# Substitutions in a nanobody against a Streptomyces RICIN domain-containing protein

The target was a RICIN domain-containing protein from Streptomyces.

Target sequence, possibly a single domain of the protein: MPAVLAGGVYRLICAQSGKALDNGNIGNDGSPIIQSTANGGSPQQWTVTDLGHGYYKLVCVRSGEALDDNNSTSDSGVMVQKTDNGSHQQQWAVTALGNGAFRIINRHSGKALDNANNGADNTQVIQWTPNGGAPQQWNMTKVG

Starting nanobody (VHH), numbered sequentially like the target: EVQLVESGGGLVQAGGSLRLSCVASGIDIGKVLLAWYRQPPGNERDWVATIFRDGTNYADSVKGRFTVSRDNAKNTLYLQMNSLEPEDTATYYCWDARNNIWGQGTLVTVSS

All structures and binding outcomes described here were computed, and none was measured.

Step 1. The substitutions L33F in CDR1, Y58Q in CDR2, and A97R and R98F in CDR3 were made together, and predicted affinity fell. In the starting nanobody, L33 lay against target Q124, A97 rested on target N122, and the backbone of Y58 hydrogen-bonded to target N70, while R98 had no consistent partner. The variant could not be placed reliably on the target. Larger side chains at 33 and 97 may have crowded the site, but no single change could be blamed.

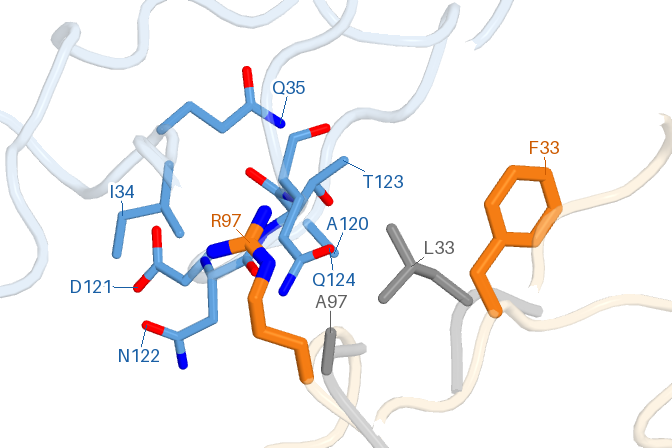
A97R and L33F overlaid on the earlier pose, with old side chains in gray, new ones in orange, and target residues including N122 and Q124 in blue. Throughout, dashed lines are the polar contacts of just the one model drawn; the text goes by what most predictions agree on, which may be fewer bonds.

Step 2. Combining L33M, N57D, A97S and R98H was predicted to diminish binding relative to the start. In CDR2, N57 had sat against target G77 and V78 and hydrogen-bonded to the target backbone at S76 and V78. Aspartate has nearly the same shape, but adds a charge and cannot donate to a backbone carbonyl. That was one plausible cost, although there was no dependable model of the complex to confirm it.

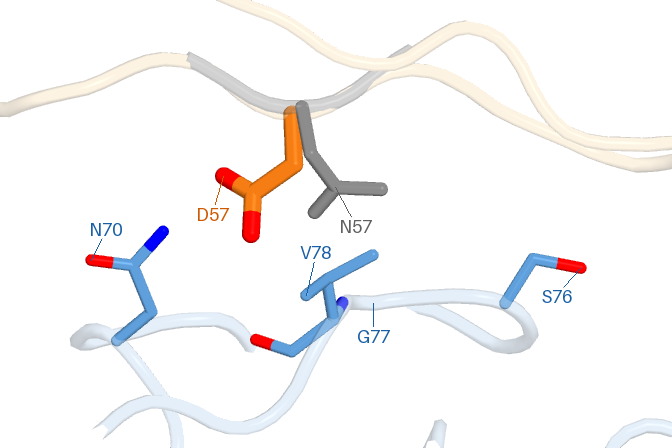
N57D superimposed on the earlier pose, beside target N70, S76, G77 and V78.

Step 3. With L33N and R98Y, predicted affinity fell below that of the start. Only L33 had made a steady contact, with target Q124, and the more polar asparagine may have given up that packing without reaching a hydrogen-bond partner. The variant's position was uncertain, and the tyrosine could also have contributed.

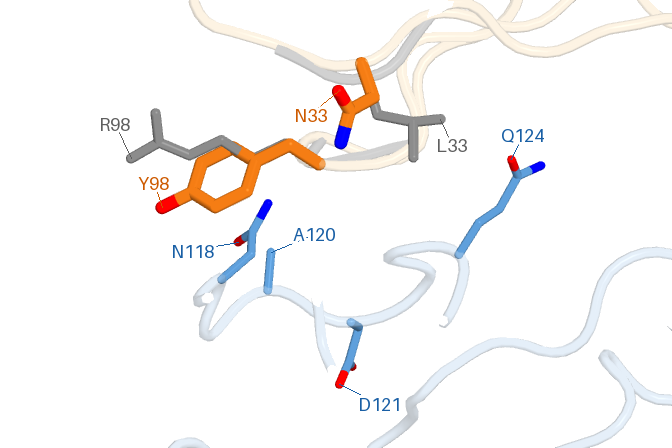
L33N and R98Y on the earlier pose, with target N118, A120, D121 and Q124.

Step 4. A35S, alone in CDR1, was predicted to diminish binding, so the starting sequence remained the working design. A35 had no regular contact with the target and the serine variant found no clear binding mode, which left the loss unexplained.

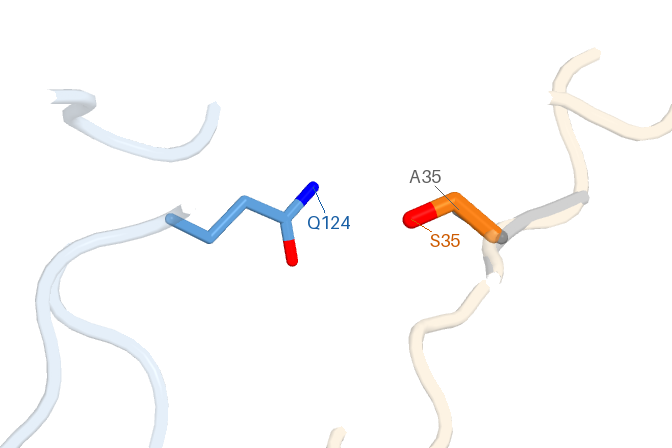
A35S overlaid on the earlier pose, near target Q124.

Step 5. R53K in CDR2 was paired with A97Y, and predicted affinity fell. R53 had only brushed target A116 and N117, whereas A97 sat against target N122. A tyrosine ring may have been too large for that spot, but the complex was too poorly defined to tell.

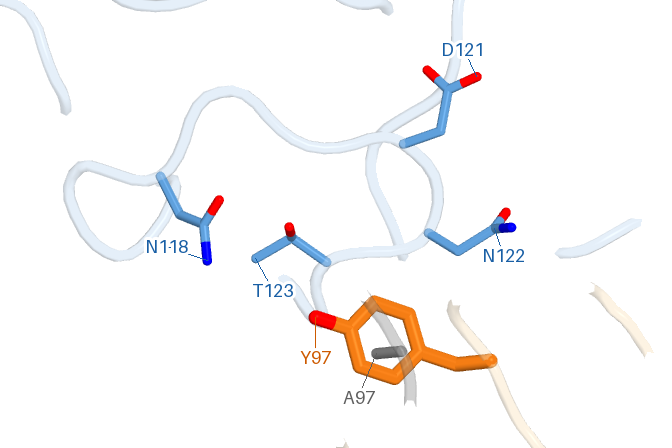
A97Y with target N118, D121, N122 and T123.

Step 6. With F52I in CDR2 and N100T in CDR3, predicted affinity rose. F52 had just grazed target A116. The smaller, branched I52 made hydrophobic contact with target I126, and its backbone hydrogen-bonded to target S76. Binder position 100 touched target N122 only lightly before and after, so a closer fit of CDR2 seemed the likelier cause, though neither substitution was tested alone. Both entered the working design.

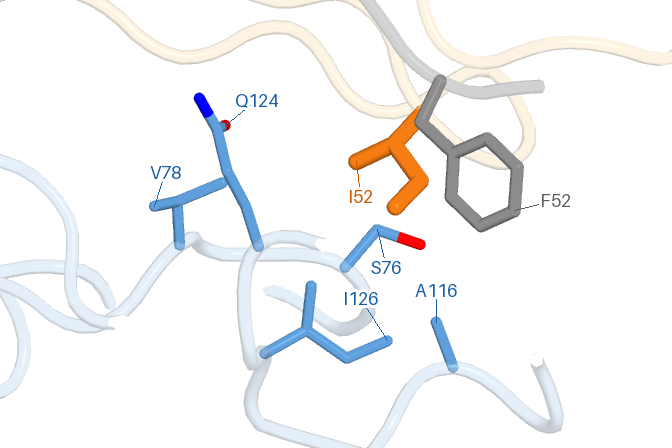
F52I among target S76, V78, A116, Q124 and I126.

Step 7. I52Q, G55A, Y58D and R98I were predicted to diminish binding sharply. In the working design, I52 lay against target I126, R98 now leaned on target A120, G55 in CDR2 skimmed target S76, and the Y58 backbone bonded to target N70. No reliable complex emerged for the variant. A polar amide beside target I126 was a plausible liability, but the other changes could have mattered as much.

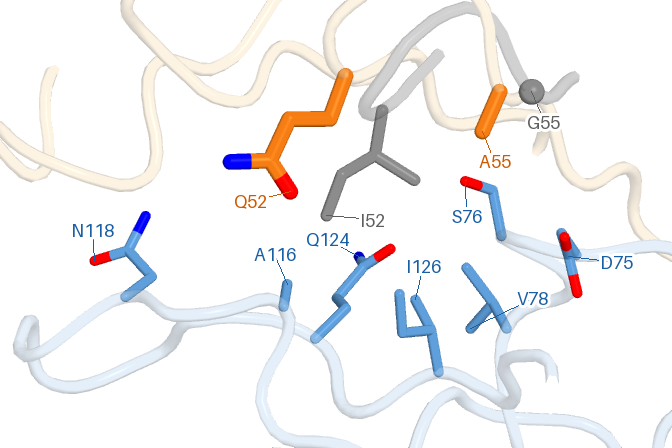
I52Q and G55A on the earlier pose, with target residues including S76, V78 and I126.

Step 8. When G55V was tried alone, predicted affinity fell. The valine settled against target S76, as did I52, and binder T50 gained contact with target V78. However, I52 came away from target I126, and in CDR3, A97 and R98 lost their packing against target N122 and A120, respectively. The added bulk seemed to buy contact around CDR2 at the expense of CDR3, and the working design kept its glycine.

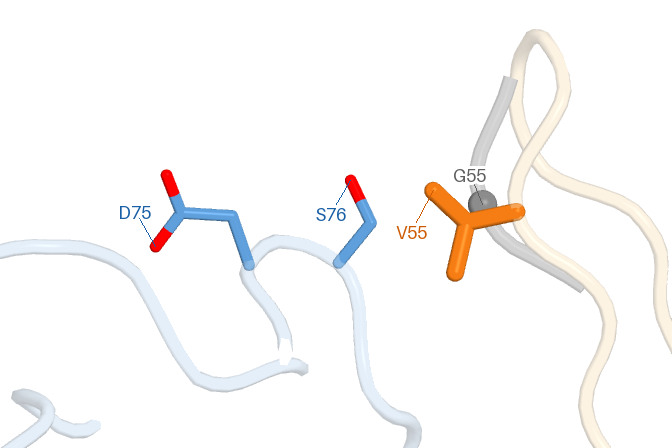
G55V beside target D75 and S76.

Step 9. L33Y with I52N brought a steep fall in predicted affinity. The pair removed the aliphatic side chains that had rested on target Q124 and I126. Tyrosine may have been too bulky at 33, or asparagine too polar at 52, but the variant had no trustworthy placement from which to judge.

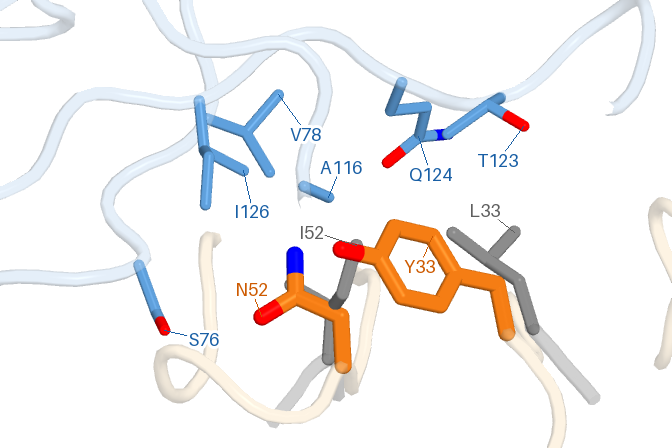
L33Y and I52N superimposed on the earlier pose, near target T123, Q124 and I126.

Step 10. After I52D, R53K, G55Y and Y58S, all in CDR2, predicted affinity fell far below that of the working design. By this stage R53 lay against target A116 and hydrogen-bonded to its backbone, which the shorter lysine might not reproduce. Aspartate also put a charge where I52 had met the hydrophobic target I126. With the variant's orientation unresolved, both explanations remained conjecture.

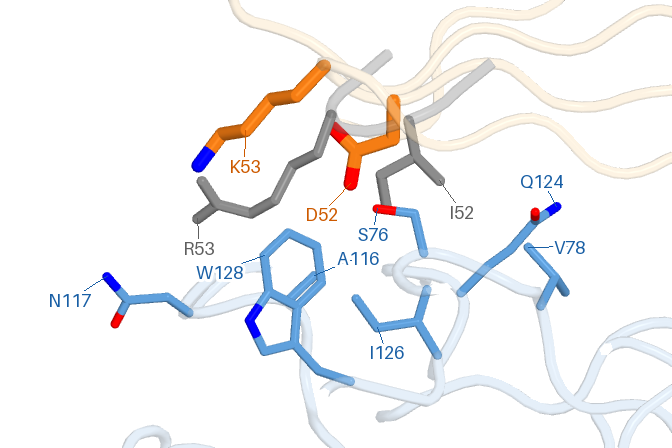
I52D and R53K on the earlier pose, with target residues including A116, I126 and W128.

Step 11. The set L33D, R53S, Y58L and R98K was predicted to diminish binding greatly. The old residues had engaged target Q124, A116, N70 and A120, respectively, and the new contacts could not be assigned with confidence. Serine was probably too short to replace the arginine's link to target A116, although its share of the loss was unknown.

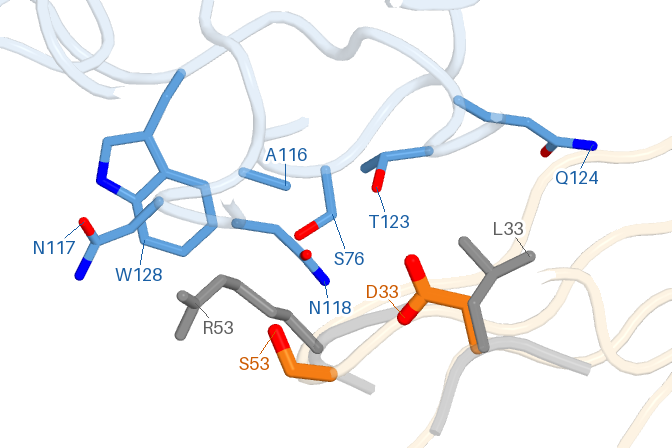
R53S and L33D overlaid on the earlier pose, near target A116, N117, Q124 and W128.

Step 12. L33Q by itself was predicted to boost binding, and it joined the working design. Leucine had offered target Q124 only packing. Glutamine kept that contact and added hydrogen bonds to the same residue's backbone and side chain, while binder T50 gained contact with target V78. The site appeared to reward a neutral amide with enough reach. Asparagine, tried with another change in step 3, was a methylene shorter.

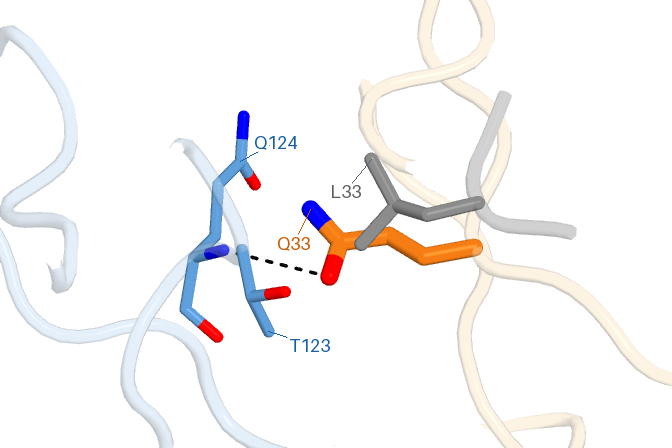
L33Q with target T123 and Q124.

Step 13. G55V, N57S, Y58S and A97Q went in together, predicted affinity rose, and all four were carried forward. V55 rested on target S76. S57 kept the packing and backbone bond at target V78 but gave up target S76 and G77, and S58 preserved the main-chain bond to target N70. Q97 stayed against target N122 and added a hydrogen bond to it from its own backbone. Framework W47 gained contact with target V80, while I52 and R53 lost their packing on target I126 and A116. Since G55V alone had been unfavorable, its companions apparently compensated for it or accommodated it, perhaps with Q97 holding CDR3 in place.

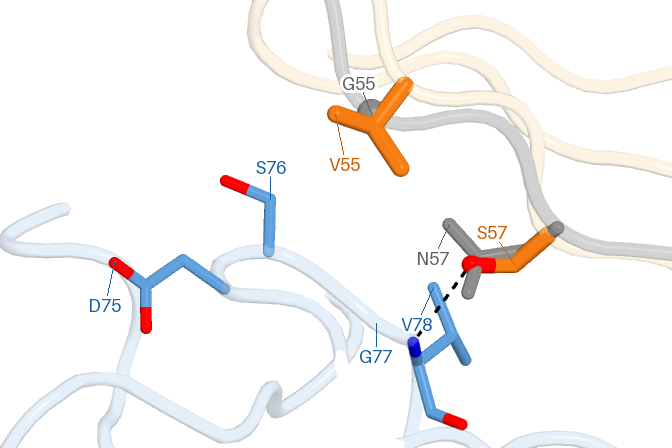
N57S and G55V along target D75, S76, G77 and V78.

Step 14. With Q33I and I52L, predicted affinity fell steeply. Q33 had lain against target T123 and Q124 and bonded to the latter's backbone. Isoleucine, whose side chain cannot hydrogen-bond, made only glancing contact there and with target N118. L52 kept target S76 and even regained target I126, so losing the glutamine was the more likely cause.

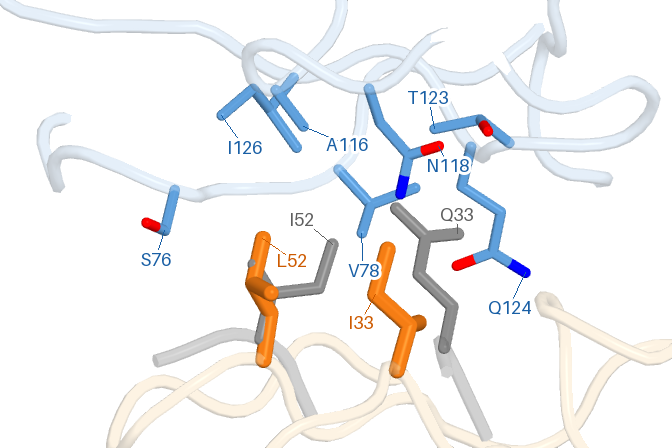
Q33I and I52L with target residues including S76, T123, Q124 and I126.

Step 15. A35L and S58E were predicted to diminish binding severely. A35 had by now been in faint contact with target Q124. Leucine pressed against that residue, and binder Q33 lost its packing on target T123, suggesting crowding. E58 kept the main-chain bond to target N70, although its new charge may have carried a cost too.

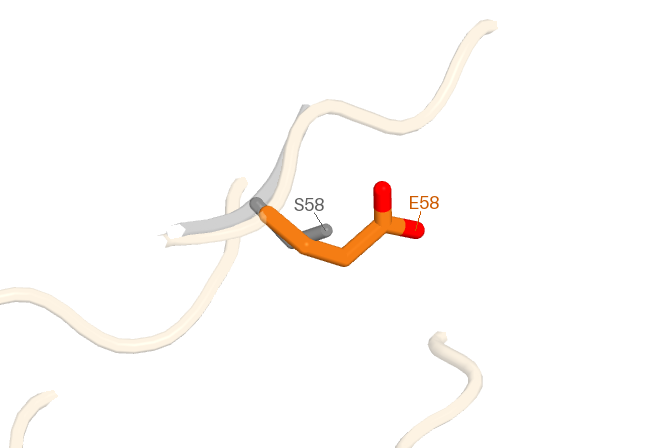
S58E, with no target residue near enough to be drawn.

Step 16. On making G30S in CDR1 and D54G in CDR2, predicted affinity rose, and the working design took both. Neither position had a persistent target contact before or after, so the contacts did not explain the gain. Altered loop flexibility or removal of the negative charge might have helped indirectly.

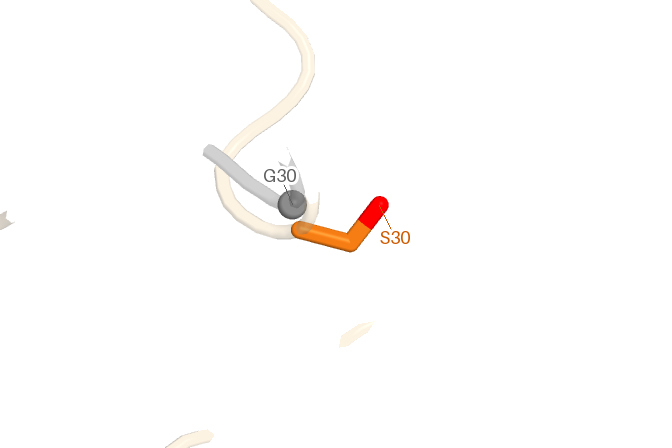
G30S, with no target residue within drawing distance.

Step 17. The single substitution I52Y caused a large fall in predicted affinity. Isoleucine had rested on target S76, whereas tyrosine lay against target A116 and hydrogen-bonded to its backbone. Binder R53 lost its own bond to that backbone, and Q33 came off target T123, although W47 gained contact with target V78. The ring seemed to take over its neighbor's partner and disturb the wider fit.

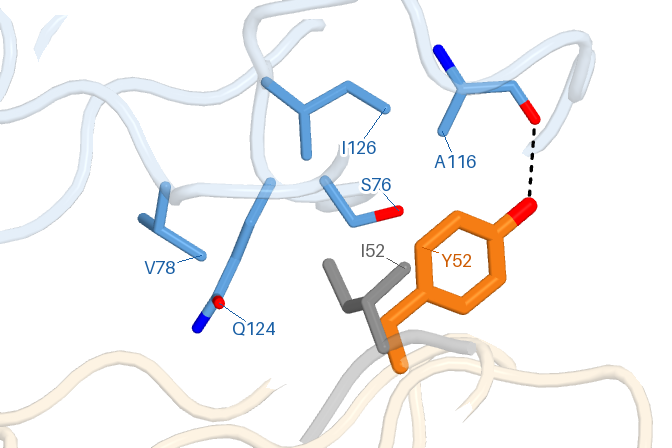
I52Y among target S76, V78, A116, Q124 and I126.

Step 18. Q33L, I52L, V55N and S58Y together were predicted to diminish binding heavily. I52 and V55 had both rested on target S76, and the S58 backbone had bonded to target N70. The variant yielded no convincing complex. Returning to leucine at 33 removed the amide that bonded to the backbone of target Q124, which step 12 suggested was part of the cost.

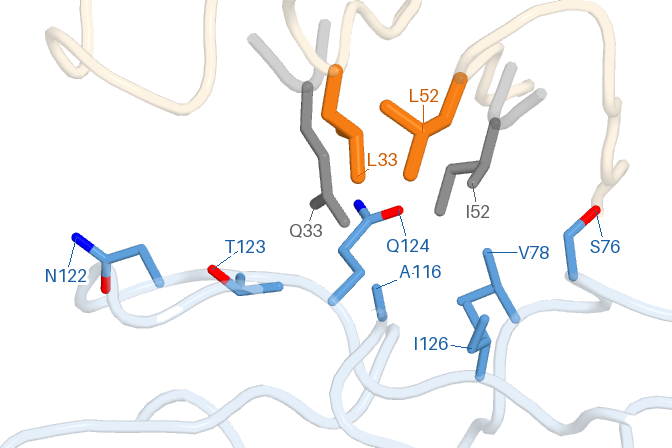
Q33L and I52L on the earlier pose, with target residues including S76, T123, Q124 and I126.

The best design was the one from step 16, with predicted affinity far above the start. It carried G30S, L33Q, F52I, D54G, G55V, N57S, Y58S, A97Q and N100T.

Final sequence: EVQLVESGGGLVQAGGSLRLSCVASGIDISKVQLAWYRQPPGNERDWVATIIRGVTSSADSVKGRFTVSRDNAKNTLYLQMNSLEPEDTATYYCWDQRNTIWGQGTLVTVSS

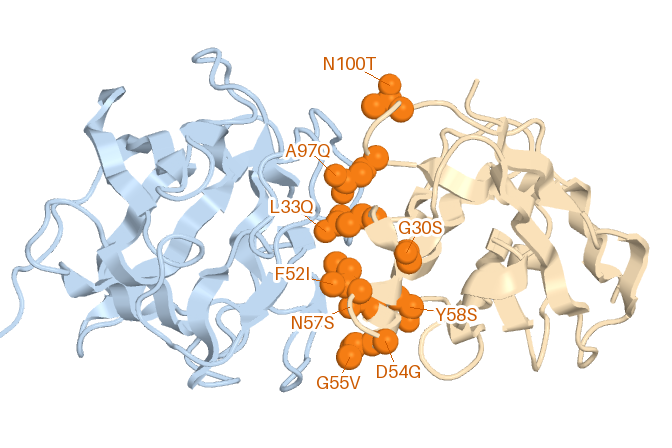
The whole final complex, with the target in pale blue, the nanobody in pale orange, and side chains that differ from the start as orange spheres.

The predictions favored a binder that met the polar stretch of target N122 to Q124 with neutral hydrogen-bonding groups. Glutamine at binder position 33 had the clearest support, and Y37 and T50 also bonded to target Q124. In CDR3, W95 and Q97 covered target N122, with Q97 bonding to target T123.

In CDR2, the favored combination had branched aliphatic residues, I52 and V55, against target S76, and a small polar S57 at target V78. The long R53 reached the backbone of target A116 and lay on target W128, while position 58 bonded through its main chain and needed no ring. The framework contributed too, though it was never varied: D46 bonded to target N28, W47 covered target P32 and V80, D60 formed a salt bridge with target K82, and K63 bonded to target N70 despite the like charge of K82 nearby.

The predictions argued most directly against tyrosine at 52, serine at 35, and valine at 55 without its accompanying changes. Combined substitutions also cast doubt on polar residues at 52, leucine at 35, and replacing Q33 or R53. A new contact was often a poor trade in these models when it displaced the binder's existing contacts around target N122 to Q124.